# Nanobody design against a helical face of a glutaredoxin domain

The site on this bacterial glutaredoxin domain-containing protein is mostly helix, with leucines, alanines, a valine and a tryptophan lying among polar and charged residues. The chemical problem is to cover that nonpolar surface closely without crowding the helices or stranding a charge. All structures and binding effects here come from computer models of the interface, and none is measured.

Target: MTLFTKDDCVRCARLKRQFNLAAMEVRVEVLDDTNSSALAHLAWHSLVEVARKNLPVLVLDDSSTEADFGRIEHLLTRRAIQYGVVFRPPSPRPGCESGQCRMN

Starting nanobody: QVQLQESGGGLVQPGGSLRLSCAASGSIFSIKAMGWYRQAPGKQREPVAISYAGLPTKYAEPVKGRFTISRDNAQNKVYLQMNSLKPEDTAVYYCWLFQSSELRQSWGQGTQVTVSS

The two are predicted to dock like this:
Amino acid sequence: MTLFTKDDCVRCARLKRQFNLAAMEVRVEVLDDTNSSALAHLAWHSLVEVARKNLPVLVLDDSSTEADFGRIEHLLTRRAIQYGVVFRPPSPRPGCESGQCRMN
Amino acid sequence: QVQLQESGGGLVQPGGSLRLSCAASGSIFSIKAMGWYRQAPGKQREPVAISYAGLPTKYAEPVKGRFTISRDNAQNKVYLQMNSLKPEDTAVYYCWLFQSSELRQSWGQGTQVTVSS
Repeated sequence: MTLFTKDDCVRCARLKRQFNLAAMEVRVEVLDDTNSSALAHLAWHSLVEVARKNLPVLVLDDSSTEADFGRIEHLLTRRAIQYGVVFRPPSPRPGCESGQCRMN
Repeated sequence: QVQLQESGGGLVQPGGSLRLSCAASGSIFSIKAMGWYRQAPGKQREPVAISYAGLPTKYAEPVKGRFTISRDNAQNKVYLQMNSLKPEDTAVYYCWLFQSSELRQSWGQGTQVTVSS
């Protein structure tokens, strides 16, 4: 699982505070002009235009991609639970109240 | 602005070869990568071969050992040599160029490659 980020990305910093990504086997790749490996990896997944408009972007273990921040938080929450890793709760999701949630 | 024009596509029998060419023109500066993508009918566009400056060339698994990317920097051209062609290689092939400043990319219009048994 790979998370594409930038240094000046507020949402990326929020996820890094919420989750111990390394303990969850989530590789963080920082997109900058000196990081040719991260840029090559981004281009291979056909994510250049997506990342230009919005970050972070998540690539799952099956090479599927997610760019919706709420979906990324949800996926990382599930992975933290699977790995037994403590995390900070995500932002309230639409349809979640008092521990009751709609599955999407 | 960058313009990319592909050529060299066509109809070929299985086991045959084709050489695709791509000519780049316009504001071609700070090029970090050049490559080829393809799109078969009803499928999403997928990478075939990408040459990144300072990195090994990456090939899609189905084309490894059969396809070779090369570049003529003097003429601003990139080539895809396609050998041992199979029916599953049938697609529109797109030249691609990546200028990593602000994540800019450019696409050609595509050239049809058809491998018929």

Residues are numbered sequentially along each chain, without an antibody numbering scheme. Every substitution is in the binder, and each step is built on and compared with the current lead.

At the outset, the binder's framework Y37 hydrogen-bonds to the backbone of target A43, while its P47, I50 and A60 surround target W44. CDR2 lies over the target's S36 to A40 stretch, and CDR3 reaches from target L39 to R52.

## The CDR2 and CDR3 contacts

Step 1 pairs K58->R in CDR2 with Q105->E in CDR3. K58 rests against target W44, and Q105 against target V48. The result is a predicted gain, and this design becomes the current lead. Both new residues keep those contacts, although E105 sits near the like charge of target E49. Arginine's flat guanidinium group may suit the tryptophan ring, but neither substitution can be credited alone.

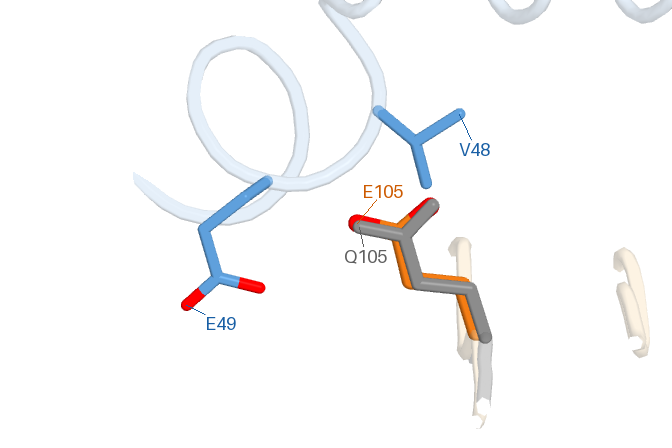
Q105->E beside target V48 and E49, with the old side chain in gray, the new one in orange and target residues in blue. Here and below, any dashes link polar atoms that lie close in one sampled model; the text goes by what most predictions agree on, which may be fewer bonds.

Step 2 combines Y52->F in CDR2 with L103->P in CDR3. Y52 lies on target L39 and A40, while L103 fits against target L42, A51 and R52. The predicted loss is large, and the current lead stands. The model finds no reliable placement for the binder. Proline shortens a well-engaged side chain and restricts the backbone, making it the likelier cause, though it is not tested alone.

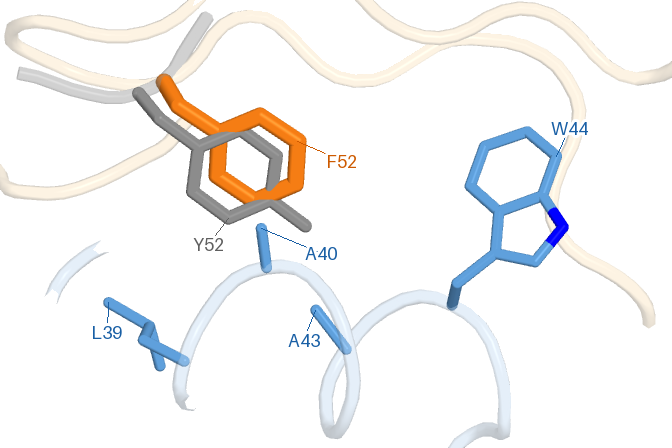
Y52->F with target L39, A40, A43 and W44.

## CDR1 and the flank of W44

Step 3 makes A33->G at a CDR1 position with no persistent target contact. The design is more likely to bind, by the model, and takes over as the current lead. G33 makes no lasting contact either. Elsewhere, binder L103 loses touch with target L42, and binder R104 comes near the like charge of target R52. These contacts do not explain the gain; glycine may let the loop settle differently.

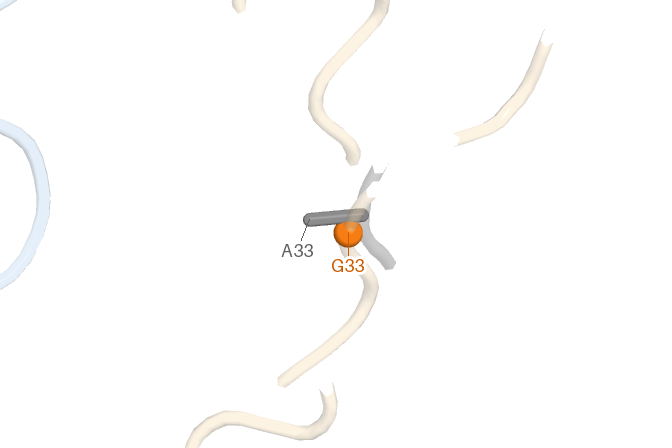
A33->G, with no target residue close enough to show.

Step 4 tries Y59->V in CDR2, where the tyrosine only grazes target W44. It is predicted to be neutral and is not kept. Valine grazes W44 too, suggesting that the ring contributes little. Binder I50 loses contact with target A43, and binder R104 moves away from target R52.

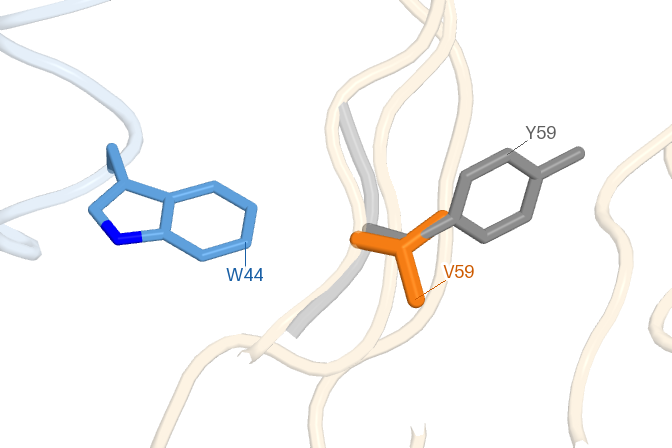
Y59->V near target W44.

## The S36 to A40 patch and the V48 edge

Step 5 joins Y52->F with E105->L. In the current lead, Y52 covers target S36, L39 and A40, and E105 lies against target V48 and E49. The predicted effect is strongly negative, so both are dropped. F52 shifts from S36 toward target A43, L105 touches only V48, and binder K32 gains a hydrogen bond to the backbone of target D33. Removing an apparent charge repulsion is evidently no guarantee of a gain, and the contacts do not account for so large a loss.

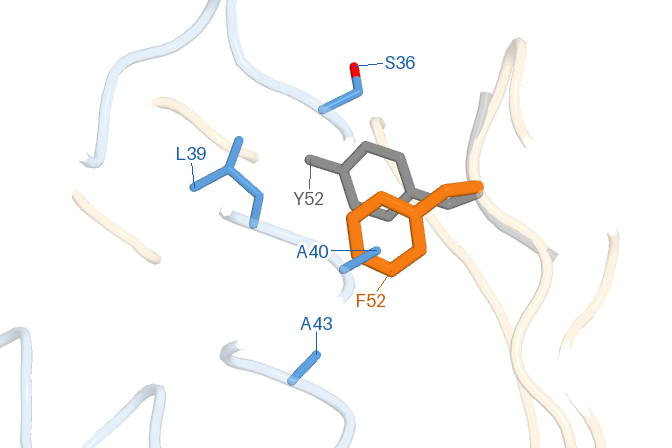
Y52->F among target S36, L39, A40 and A43.

In step 6, L55->G in CDR2 accompanies E105->V. L55 leans on target S36 and S37, and E105 on target V48 and E49. The binder is much less likely to bind, by the model, and is set aside. No dependable pose emerges. Glycine removes a packing side chain, while valine puts a short, branched, nonpolar group beside a charged part of the target. Either could be responsible.

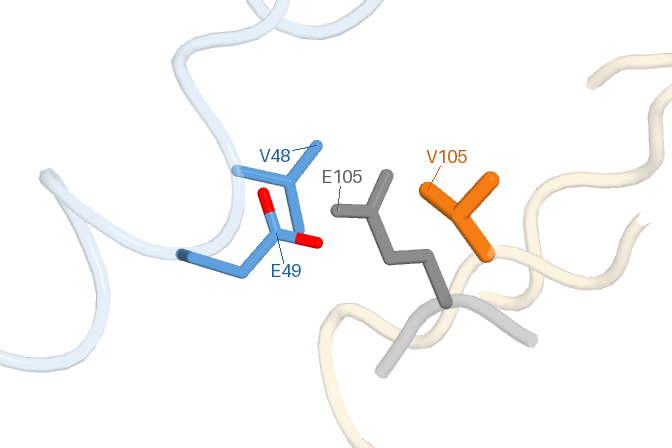
E105->V beside target V48 and E49.

Step 7 couples Y52->F with F98->L in CDR3. Y52 sits on target S36, L39 and A40, and F98 on target L39 and V48. The pair is predicted to be beneficial and enters the current lead. F52 keeps all of the tyrosine's partners, whereas L98 only brushes L39 and V48. Binder K32 now lies against target D33 and hydrogen-bonds to its backbone. A smaller residue at 98 may let the loops seat better, although the credit cannot be divided. Since Y52->F is compatible with a gain here, suspicion in steps 2 and 5 shifts toward L103->P and E105->L.

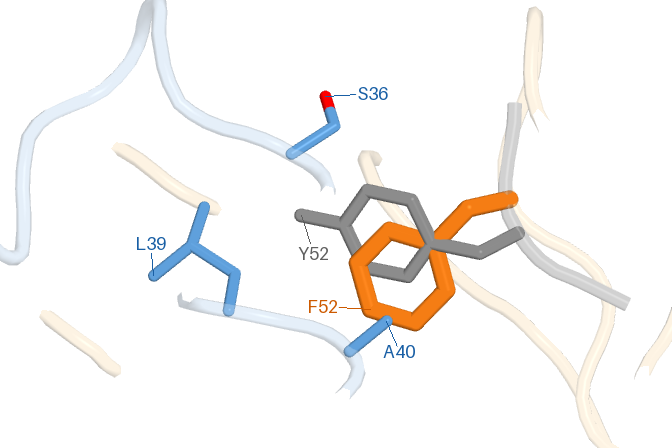
Y52->F over target S36, L39 and A40.

## The rim near S36, R52 and D33

Step 8 introduces A53->E in CDR2 and E102->S in CDR3. A53 makes only glancing contact with target S36, as E102 does with target R52. The predicted effect is neutral, leaving the current lead in place. E53 still skims S36, and S102 skims target K6 and R52. Both positions are probably exposed enough to gain or lose a charge freely.

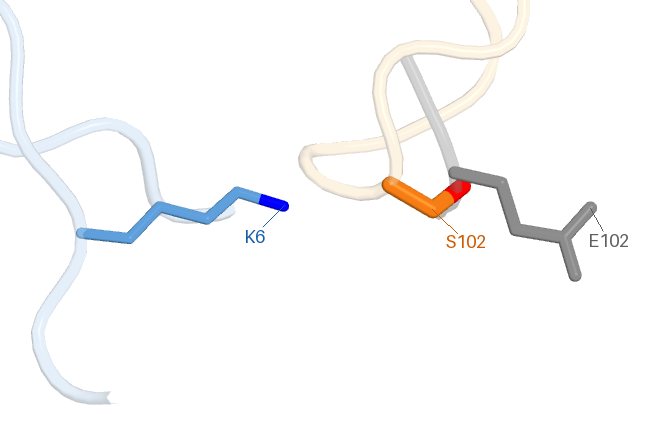
E102->S near target K6.

Step 9 takes E102->S alone, replacing the glutamate at the fringe of target R52. There is no predicted gain or loss, and it is not adopted. Serine again lightly touches K6 and R52, so the glutamate seems to form no important salt bridge.

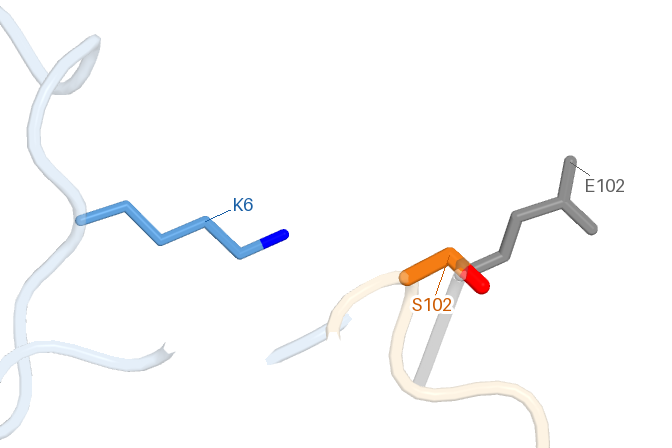
The single substitution E102->S, shown with target K6.

Step 10 makes F52->Y and L55->T. F52 covers target S36, L39 and A40, and L55 rests on target S36. A predicted loss follows, and the current lead is retained. Y52 keeps the same partners, and T55 touches S36 and S37. Binder A53 gains a backbone hydrogen bond to target S36 and binder R58 reaches target H41, but binder K32 loses its hold on target D33. The more polar pair may seat CDR2 differently at the expense of CDR1.

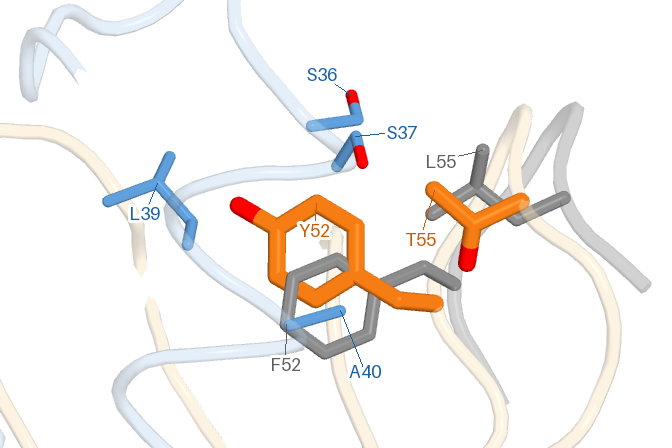
F52->Y and L55->T with target S36, S37, L39 and A40.

Step 11 isolates A53->E, at the alanine that just reaches target S36. The design is about as likely to bind, by the model, and the alanine stays. Glutamate makes the same faint contact, probably extending into solvent.

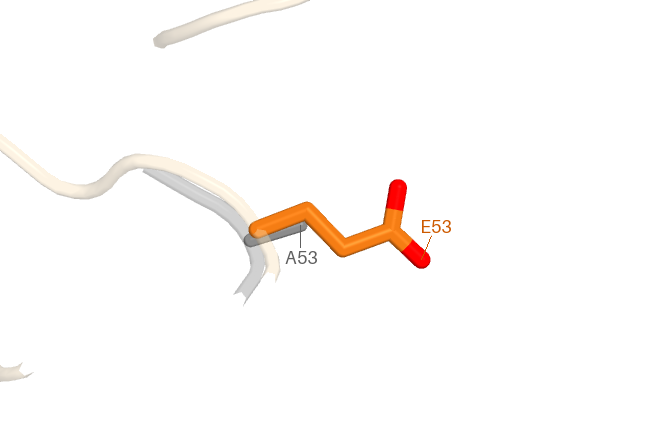
A53->E, with no target residue within drawing range.

Step 12 brings together K32->H in CDR1 and S100->F in CDR3. K32 packs against target D33 and hydrogen-bonds to its backbone, while S100 scarcely meets that aspartate. The pair is predicted to be deleterious and is discarded. H32 loses the hydrogen bond and only brushes target D33 and S36, while F100 settles against D33. An aromatic ring is plausibly a poorer neighbor for aspartate than a flexible, positive lysine, though the two effects are not separated.

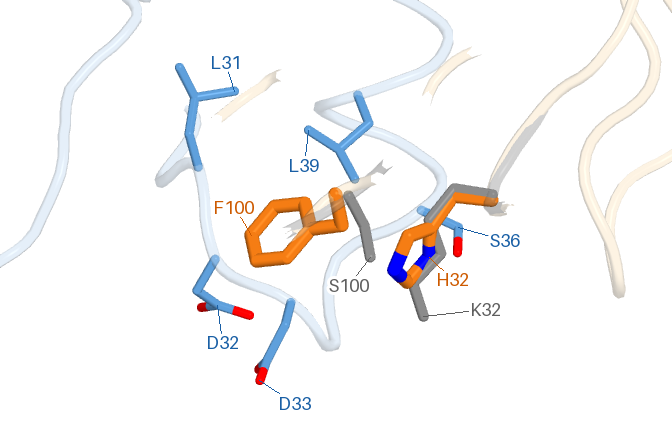
K32->H and S100->F with target L31, D32, D33, S36 and L39.

## CDR1 and the CDR2 face toward L39 and W44

Step 13 tests M34->V in CDR1, where methionine has no stable target contact. The substitution is predicted to be neutral and is left out. Valine also stays clear of the target, and this position usually points into the nanobody's core.

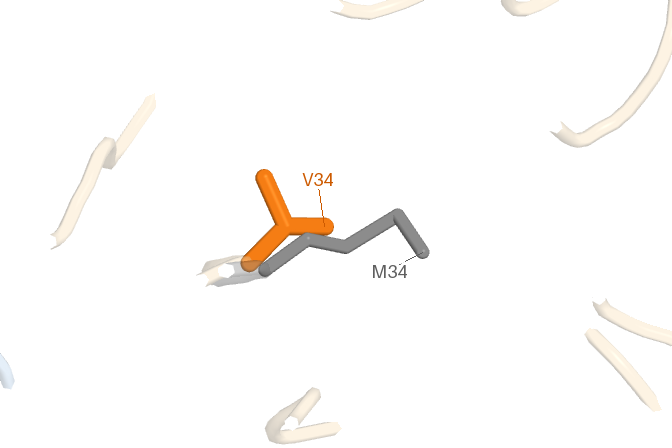
M34->V, with no target residue near enough to draw.

Step 14 makes F52->W, replacing the ring that spans target S36, L39 and A40. The predicted effect is negative, so phenylalanine remains. W52 keeps L39 and A40 but trades S36 for target A43, which binder I50 stops touching. The larger ring appears to intrude on its neighbor's space.

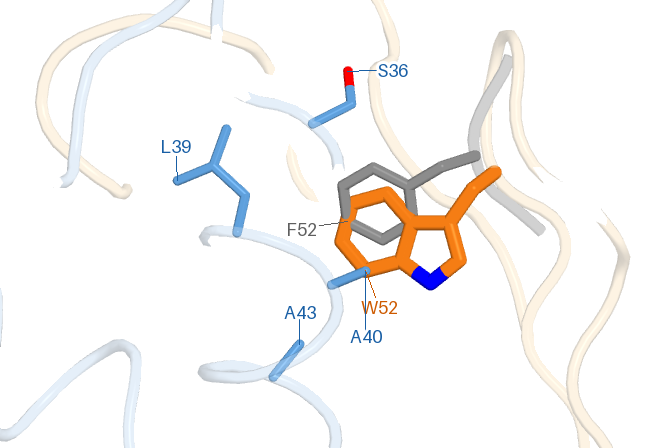
F52->W against target S36, L39, A40 and A43.

Step 15 applies Y59->I to the tyrosine at the margin of target W44. Predicted binding is essentially unchanged, as is the current lead. I59 remains marginal, binder I50 shifts from target A43 to A40, and binder R58 picks up target H41. As with valine, the interface seems not to need a ring here.

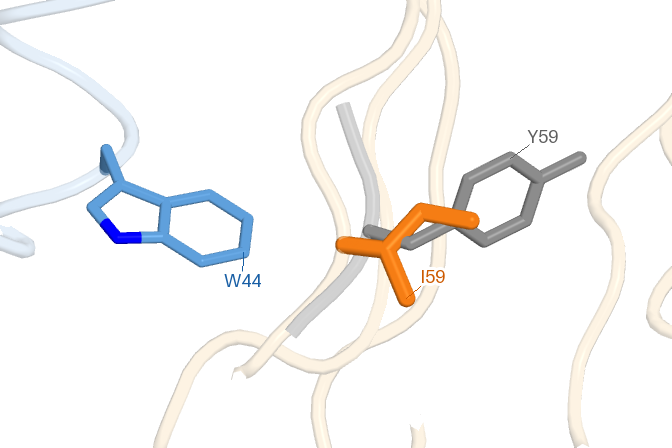
Y59->I near target W44.

Step 16 makes R58->I, where arginine lies against target W44. The predicted effect is neutral, and arginine is retained. Isoleucine also packs against W44, while binder I50 again moves from target A43 to A40. Covering the tryptophan therefore seems to matter more than carrying a positive charge.

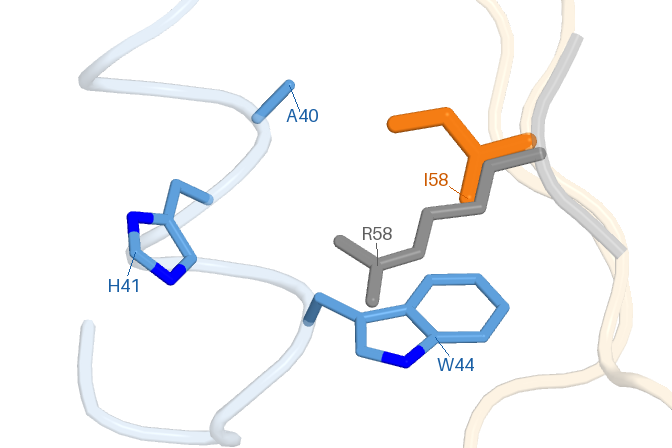
R58->I with target A40, H41 and W44.

Step 17 combines M34->V with T57->I in CDR2, and neither original residue holds a target contact. The model sees neither gain nor loss, so the current lead stands. Both replacements stay off the target, which likely explains the indifference.

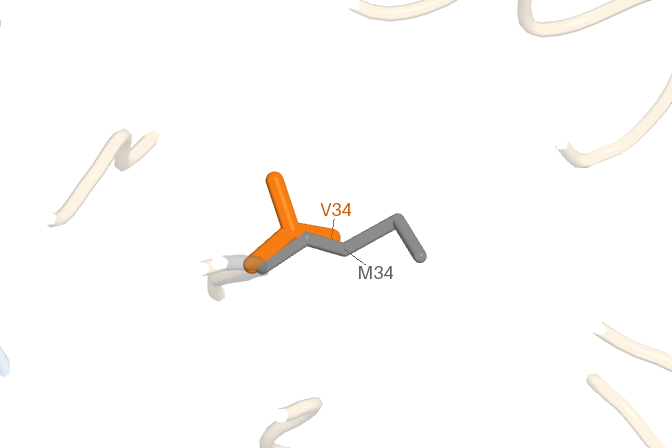
M34->V in the T57->I combination, with no target residue close enough to show.

Step 18 pairs M34->V, away from the target, with A53->E, at the edge of target S36. Together they are predicted to be neutral and are not carried forward. V34 still makes no steady contact and E53 only skims S36, matching their behavior alone.

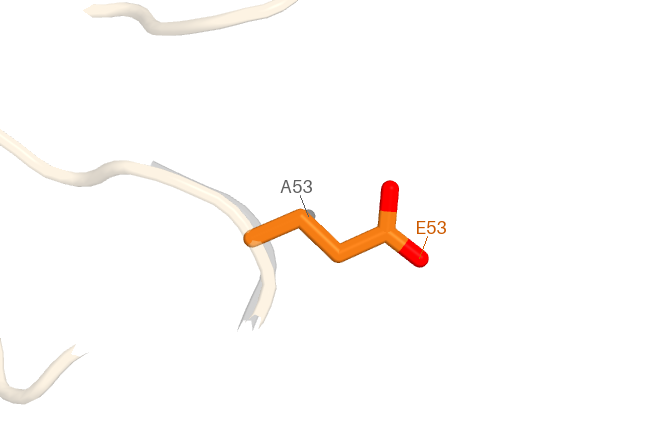
A53->E in the M34->V combination, with no target residue in range.

Step 19 joins F29->S in CDR1 with A53->E. F29 has no lasting target contact, and A53 lightly touches target S36. The design is no more or less likely to bind, by the model, and the current lead is kept. S29 remains off the interface and E53 at its edge, so neither appears to alter what the target meets.

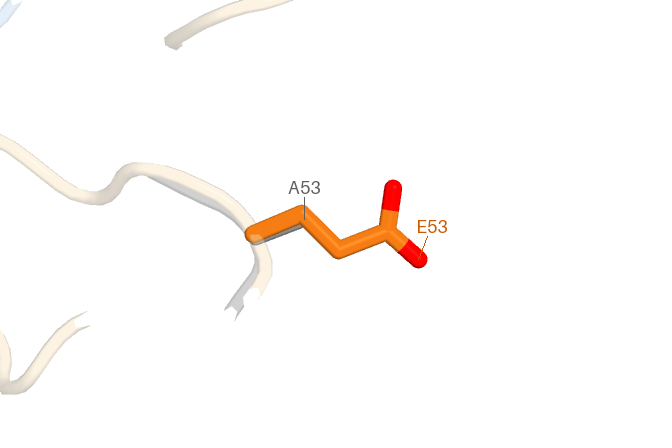
A53->E in the F29->S combination, with no target residue near enough to draw.

## The whole interface

The best design is the one from step 7, carrying A33->G, Y52->F, K58->R, F98->L and Q105->E. It shows a large predicted gain over the starting nanobody, with moderate confidence in the modelled interface.

Final nanobody: QVQLQESGGGLVQPGGSLRLSCAASGSIFSIKGMGWYRQAPGKQREPVAISFAGLPTRYAEPVKGRFTISRDNAQNKVYLQMNSLKPEDTAVYYCWLLQSSELRESWGQGTQVTVSS

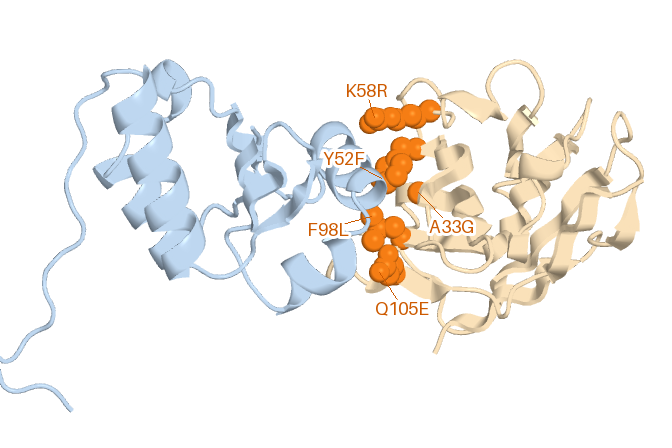
The final complex, with the target in pale blue, the binder in pale orange and side chains that differ from the start as orange spheres.

The predictions favor a binder that covers the target's nonpolar helical face with moderately sized side chains. Binder P47, I50, R58 and A60 enclose target W44, with isoleucine serving as well as arginine at 58. Binder Y37 hydrogen-bonds to the backbone of target A43, and binder W96 packs against that alanine, although neither was varied. Over target S36, L39 and A40, the favored arrangement is phenylalanine at binder position 52, supported by leucines at 55 and 98. Binder L103 supplies aliphatic contact with target L42, A51 and R52.

At the edges, the predictions favor designs with lysine at binder position 32 beside target D33, glycine at 33, and glutamate at 105 against target V48 despite the nearby E49. Binder positions 29, 34, 53, 57, 59 and 102 tolerate the substitutions tried without a predicted gain.

The clearest thing to avoid is tryptophan at 52, which is predicted to be deleterious by itself. Proline at 103, leucine or valine at 105, glycine or threonine at 55, and histidine at 32 with phenylalanine at 100 also warrant caution, though their predicted losses all come from paired substitutions.